Engineer: The surface this binder covers is a strand flanked by helices on a Roadblock/LAMTOR2 domain-containing protein from Nocardiopsis.

The target sequence is: MSSTAVSTERYLSCDGVVAAMLVDRATGQAHARSGAVSALPDPEHVADSHHLALDLALASREPAVRESVVTTDGHHVLTRAVPSPGADDALLVLVFDRARTNLALARLQADEHTAALLS

The starting design, an 82-residue minibinder, is: SDKEYINSDSVTIYALLPGGTFMQTIYDRKLDVEELKEILKEFFEEIPFDFGVSDKSKIHLFINGIKIKINGDDFDLSPLLN

Backbone model:
Amino acid sequence: MSSTAVSTERYLSCDGVVAAMLVDRATGQAHARSGAVSALPDPEHVADSHHLALDLALASREPAVRESVVTTDGHHVLTRAVPSPGADDALLVLVFDRARTNLALARLQADEHTAALLS
Amino acid sequence: SDKEYINSDSVTIYALLPGGTFMQTIYDRKLDVEELKEILKEFFEEIPFDFGVSDKSKIHLFINGIKIKINGDDFDLSPLLN
């Protein structure tokens, strides 16, 4: 049984990514962090925001939440639910520098890396 | 100045898009009504490019936790004012 943290270092090679993190959806605990850690959101806040999105989706009769995007003055923070070896999905958090990328490109990068994670 | 201000020191915009995208944009400063209207206008101009959403009436918009009614190209921001 391996308990080695899943690496997030590979995501730093994506254009514009300054930090990456994996968060346990159920507990809000970070499994891994890479890059400019000070740019990462609080992992418990990430989990809480995901649950808020699910609540709003239910209230709005939307079937699912596949991604979250948080935009601030300096960053786009993309969160995707990804499969985990455990019982629950993990949340992959990618922090993009808005000066180095745009949201459409950031989403394409997240799509590509999320698909590769499963292979 | 005779500007009308949003009744908060910060403005958080939430949008739930068809297809399962939840968006959040944070302005950690005081905004006036015209500034927020321009921000929302730009936001809704970018959605077709970023997410492929063509029907803006299917977007659920919330600001500071308050559901915002979208009337064509305008936004009913009155719940955000004193």

How do they meet?

Analyst: All structures and outcomes here are computed, with no measurement behind them. The binder's second strand pairs with the target backbone at Arg66, Glu67, Val69 and Thr71. On one side, binder Tyr14, Leu16, Phe22, His60 and Phe62 cover the target helix carrying Leu52, Ala53, Leu56, Ala57 and Ser60. On the other, binder Asp50 and Phe51 meet target Leu103 and Arg107. This is our initial working design.

Engineer: Suppose T25H were present. Would it make a poorer binder?

Analyst: No, it is predicted to be about as good. Binder Thr25, on the pairing strand, rests against target Thr71, while histidine only grazes it. That packing seems to matter little. The working design keeps threonine.

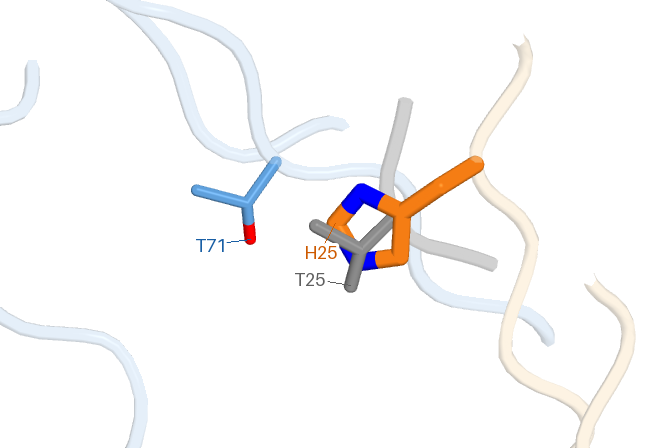
T25H beside target Thr71, with the old side chain gray, the new one orange and target residues blue. These views use one predicted model apiece and draw its polar contacts as dashes; the text goes by what most predictions agree on, which may be fewer bonds.

Engineer: Does F22I weaken the interaction?

Analyst: Yes, the predicted interaction weakens. Binder Phe22 lies against target Ala53, Leu56 and Ser68 while its backbone pairs with Glu67 and Val69. The isoleucine variant has no reliable placement. Perhaps a side chain that branches next to the backbone fits this spot poorly.

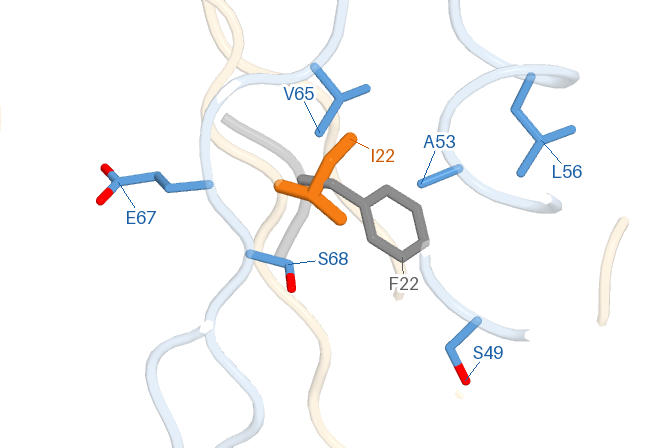
F22I with target Ala53, Leu56, Ser68 and their neighbours.

Engineer: Would D50V disrupt binding?

Analyst: No, modelled binding looks undisturbed. Asp50, on the binder's helix, touches target Leu103, and its backbone hydrogen-bonds to Arg107. Valine trades these for a nonpolar contact with target Ala104, apparently an even exchange. It is not carried forward.

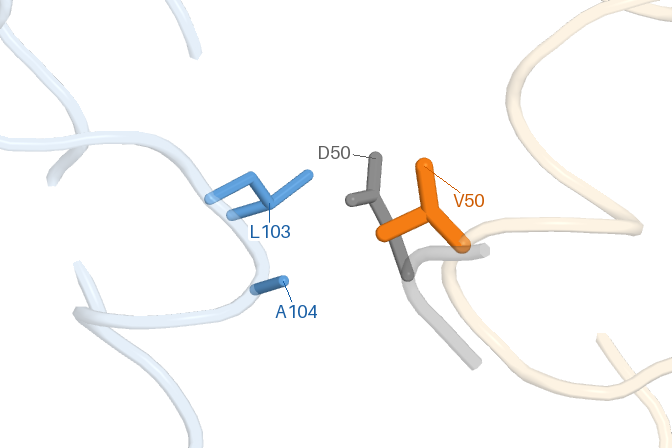
D50V beside target Leu103 and Ala104.

Engineer: Does Y14I do anything to binding at all?

Analyst: Not really, it is predicted to be neutral. Tyr14, on the binder's first strand, leans on target Leu52, whereas isoleucine meets Leu56. One hydrophobic contact on that helix seems to replace another, and the working design is unchanged.

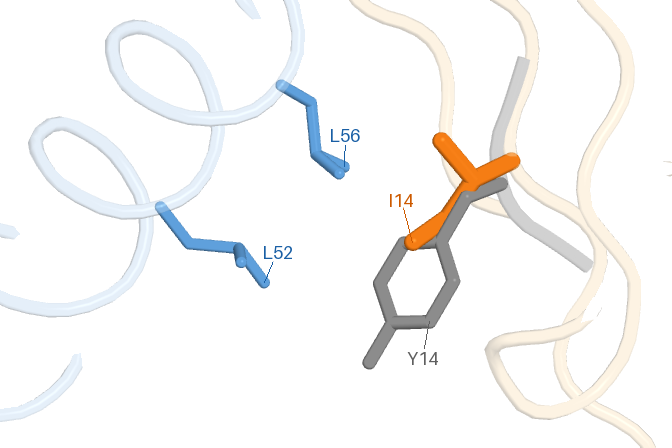
Y14I beside target Leu52 and Leu56.

Engineer: Should I expect G19D/G20Y/T25H to leave binding intact, or change it?

Analyst: Expect a change for the worse. Binder Gly19 sits in a loop brushing target Arg66, Gly20 makes backbone hydrogen bonds with target Arg66 and Glu67, and Thr25 meets target Thr71. The variant cannot be placed with confidence. Since T25H alone is neutral, suspicion falls on the glycines, which may allow a tight turn into the strand, though neither is isolated.

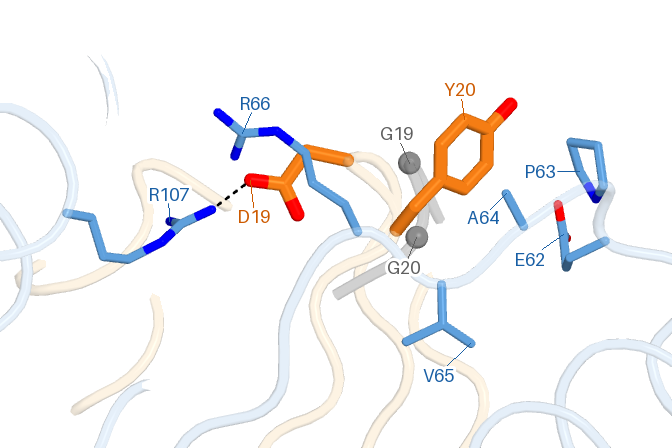
G19D/G20Y with the target stretch from Glu62 to Arg66, and Arg107.

Engineer: Suppose the binder carried F22Y. Would it bind less well?

Analyst: Yes, less well in the prediction. No dependable pose shows what becomes of the ring's contacts with target Ala53, Leu56 and Ser68. Tyrosine adds only a hydroxyl, so this largely nonpolar site may lack the room or a hydrogen-bonding partner for it.

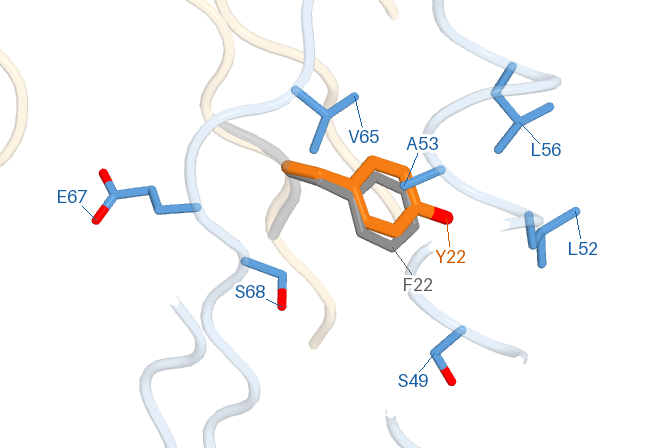
F22Y among target residues including Leu52, Ala53, Leu56 and Ser68.

Engineer: Does L17S/Y27K/D50V weaken the interaction?

Analyst: Yes, the predicted loss is large. Beforehand, binder Leu17 on the first strand hardly reaches target Glu62, Tyr27 on the second has no lasting target contact, and Asp50 meets target Leu103 and Arg107. Afterwards the pose is uncertain. D50V alone is tolerated, so lost contacts explain little. The other edits may unsettle the binder's own fold.

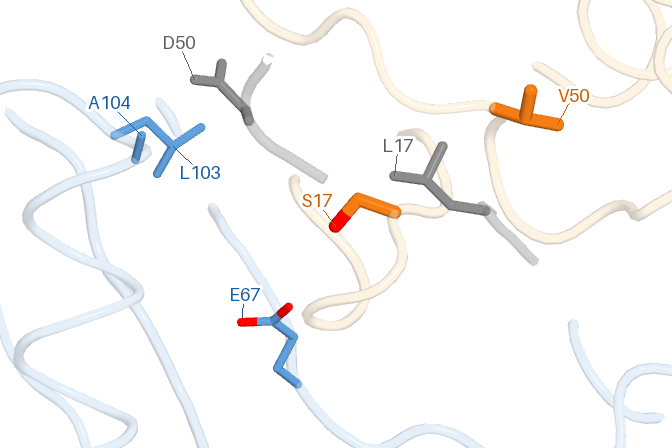
L17S/D50V laid onto the working design's pose, with target Glu67, Leu103 and Ala104.

Engineer: Would L17K alone disrupt binding?

Analyst: Yes, computed binding is severely disrupted, and no trustworthy pose emerges. Binder Leu17's faint contact with target Glu62 can hardly account for that. I infer that the leucine supports the binder's hydrophobic core, where a charge would be costly.

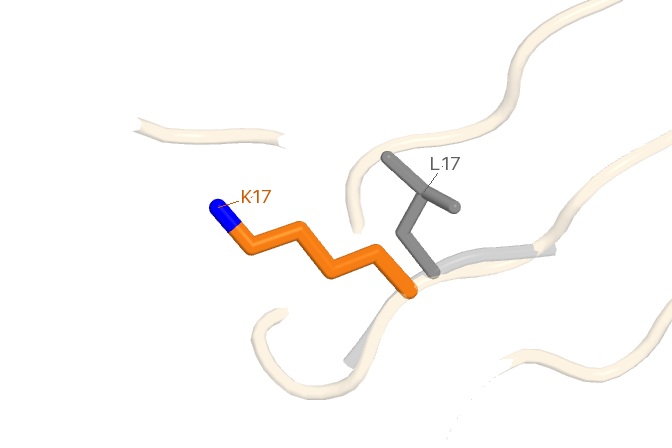
L17K, with no target residue close enough to be drawn.

Engineer: Does F62Y affect binding at all?

Analyst: Not really, the prediction is neutral. On the binder's third strand, either ring sits against target Leu56, so the hydroxyl appears to be accommodated without adding anything. Phe62 stays.

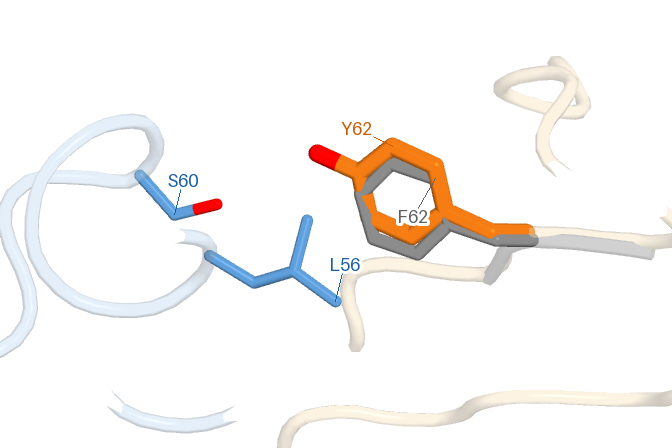
F62Y beside target Leu56 and Ser60.

Engineer: Should I expect I26L to preserve binding, or alter it?

Analyst: Expect it to stay intact. Binder Ile26 pairs its backbone with target Thr71, while leucine keeps no consistent contact. This end of the strand pairing seems dispensable. The working design remains the starting one.

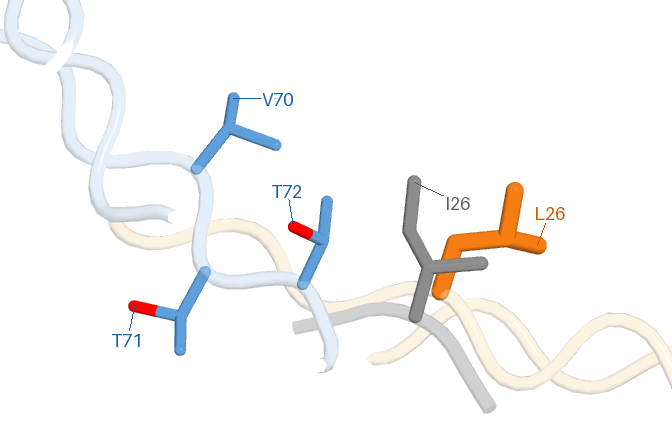
I26L beside target Val70, Thr71 and Thr72.

Engineer: Suppose L16G were present. Would the binder be poorer?

Analyst: Yes, it is predicted to be poorer. Leu16, on the binder's first strand, nestles against target Ala57 and Glu62, and with glycine the placement becomes doubtful. Removing the side chain probably leaves a gap and may also loosen the strand.

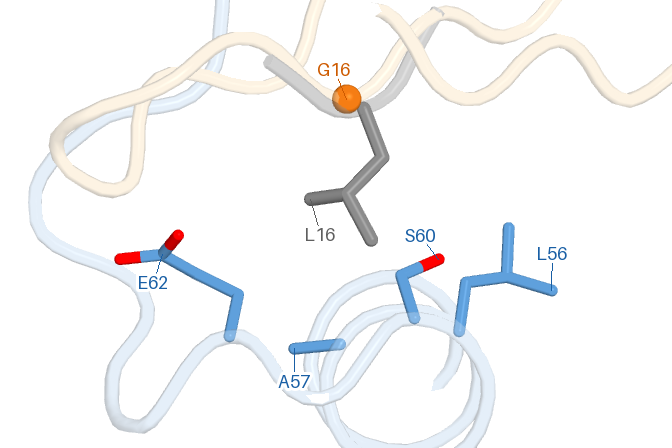
L16G with target Leu56, Ala57, Ser60 and Glu62.

Engineer: Does L17R/F22Q/T25E weaken the interaction?

Analyst: Yes, the modelled interaction is far weaker. Binder Leu17 skims target Glu62, Phe22 sits against target Ala53, Leu56 and Ser68, and Thr25 meets target Thr71, but their replacements have no convincing pose. A charge at 17 echoes L17K, and glutamine puts a polar group in a greasy site, though the blame cannot be divided.

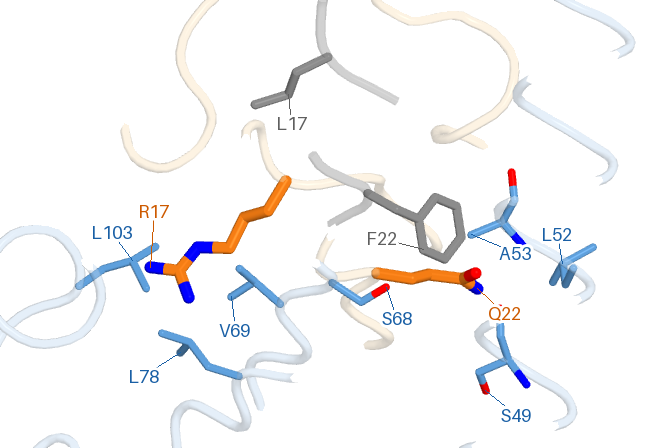
L17R/F22Q laid onto the working design's pose, with target residues including Leu52, Ala53, Ser68 and Val69.

Engineer: Would Y14R/F22L/I26N disrupt binding?

Analyst: No, it greatly enhances predicted binding, and this variant becomes the working design. Binder Arg14 lies on target Leu52 as tyrosine does. Binder Leu22 retains the contacts with target Ala53 and Ser68 and the backbone pairing with Glu67 and Val69, but lets go of Leu56. Binder Asn26 loses the backbone bond to target Thr71 and just brushes Val70.

Leucine is nonpolar, smaller than phenylalanine and branched farther out than isoleucine, so it may let the strands settle together. Still, the contacts do not explain the gain, and no single edit can take the credit.

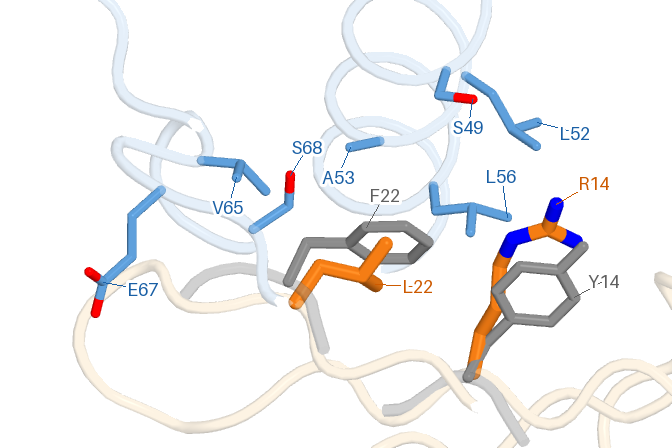
Y14R/F22L with target Leu52, Ala53, Leu56, Ser68 and their neighbours.

Engineer: On that background, does R14V do anything to binding?

Analyst: Not really, it is computed to be neutral. Valine gives up target Leu52 and scarcely reaches Leu56, while binder Leu22 picks up target Val65. Arginine's charge therefore seems unnecessary, though Arg14 stays.

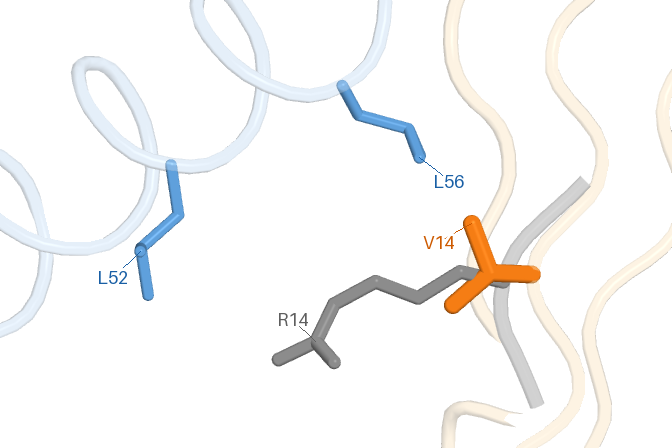
R14V beside target Leu52 and Leu56.

Engineer: Should I expect D50N to leave binding intact, or change it?

Analyst: Expect a large change for the better. In the working design, binder Asp50 now only skims target Leu103, Ala104 and Arg107. Asparagine settles against Leu103 with a backbone hydrogen bond to Arg107, and binder Phe51 gains contact with target Val69.

Shedding a charge while keeping the shape may ease the approach to this hydrophobic patch, despite the nearby arginine. Neutrality may not be enough, since valine brings no gain in the starting design. D50N is carried forward.

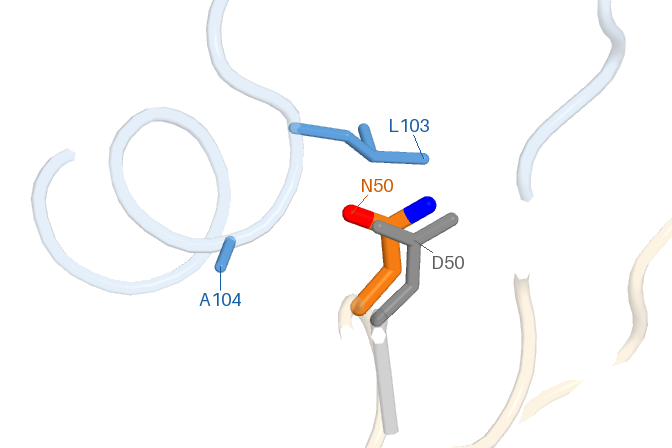
D50N beside target Leu103 and Ala104.

Engineer: Suppose F62I were added. Would that give a poorer binder?

Analyst: Yes, a poorer one by prediction, so Phe62 stays. Both side chains touch target Leu56, leaving the loss unexplained by contacts alone. With tyrosine tolerated earlier, a broad aromatic face may cover that leucine better.

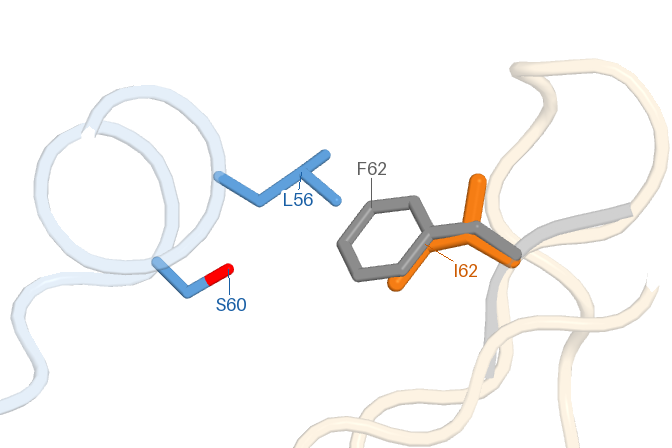
F62I beside target Leu56 and Ser60.

Engineer: Does M23A weaken the interaction?

Analyst: No, the predicted interaction tightens, and the edit joins the working design. On the binder's pairing strand, methionine and alanine alike make only glancing contact with target Val69, so contacts offer no explanation. Possibly a long, flexible side chain is a burden here.

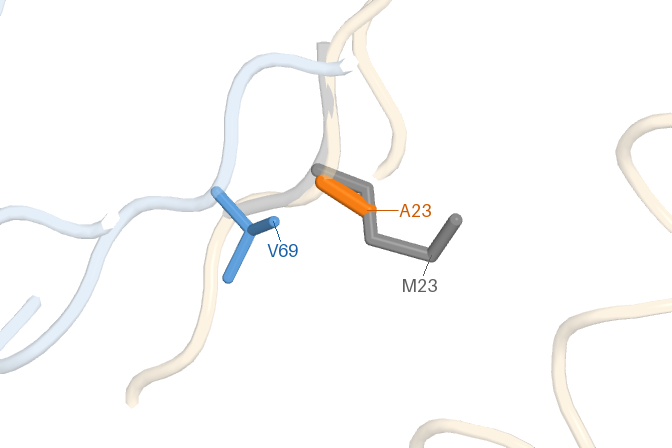
M23A beside target Val69.

Engineer: Which design ranks best overall?

Analyst: The one carrying Y14R/F22L/M23A/I26N/D50N. It has a confidently modelled interface and is predicted to bind far better than the start.

Its sequence is: SDKEYINSDSVTIRALLPGGTLAQTNYDRKLDVEELKEILKEFFEEIPFNFGVSDKSKIHLFINGIKIKINGDDFDLSPLLN

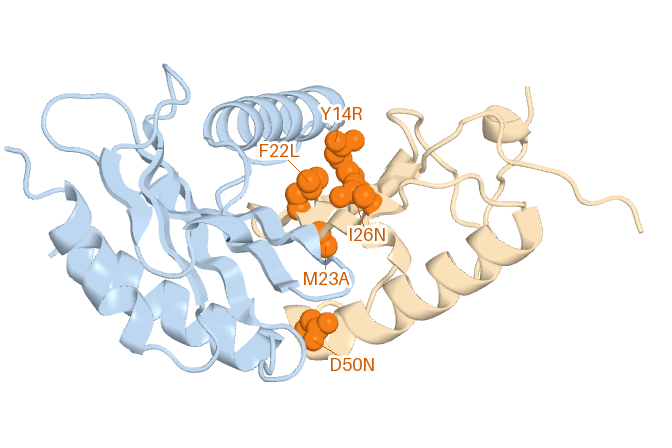
The whole final complex, with the target pale blue, the binder pale orange and side chains that differ from the start as orange spheres.

Engineer: What does this target want from a binder?

Analyst: The predictions favor a paired strand with nonpolar packing on both sides. Binder Gly20, Leu22 and Gln24 pair with the target backbone at Arg66, Glu67, Val69 and Thr71, supported by hydrogen bonds from binder Gly19, Thr21 and Thr25.

On one flank, they favor leucine at binder position 22 against target Ala53 and Val65, leucine at 16 against target Ala57 and Glu62, and an aromatic ring at 62 over target Leu56. Binder His60 adds a hydrogen bond to target Glu62. On the other flank, they favor uncharged Asn50 beside Phe51, together covering target Val69, Leu103 and Arg107.

Elsewhere on the binder, small alanine suits position 23, while 14, 25 and 26 tolerate some variety. The predictions argue against isoleucine or tyrosine at 22, glycine at 16, isoleucine at 62, replacing the glycines at 19 and 20 together with larger residues, and putting a charge at 17, even though that position hardly meets the target.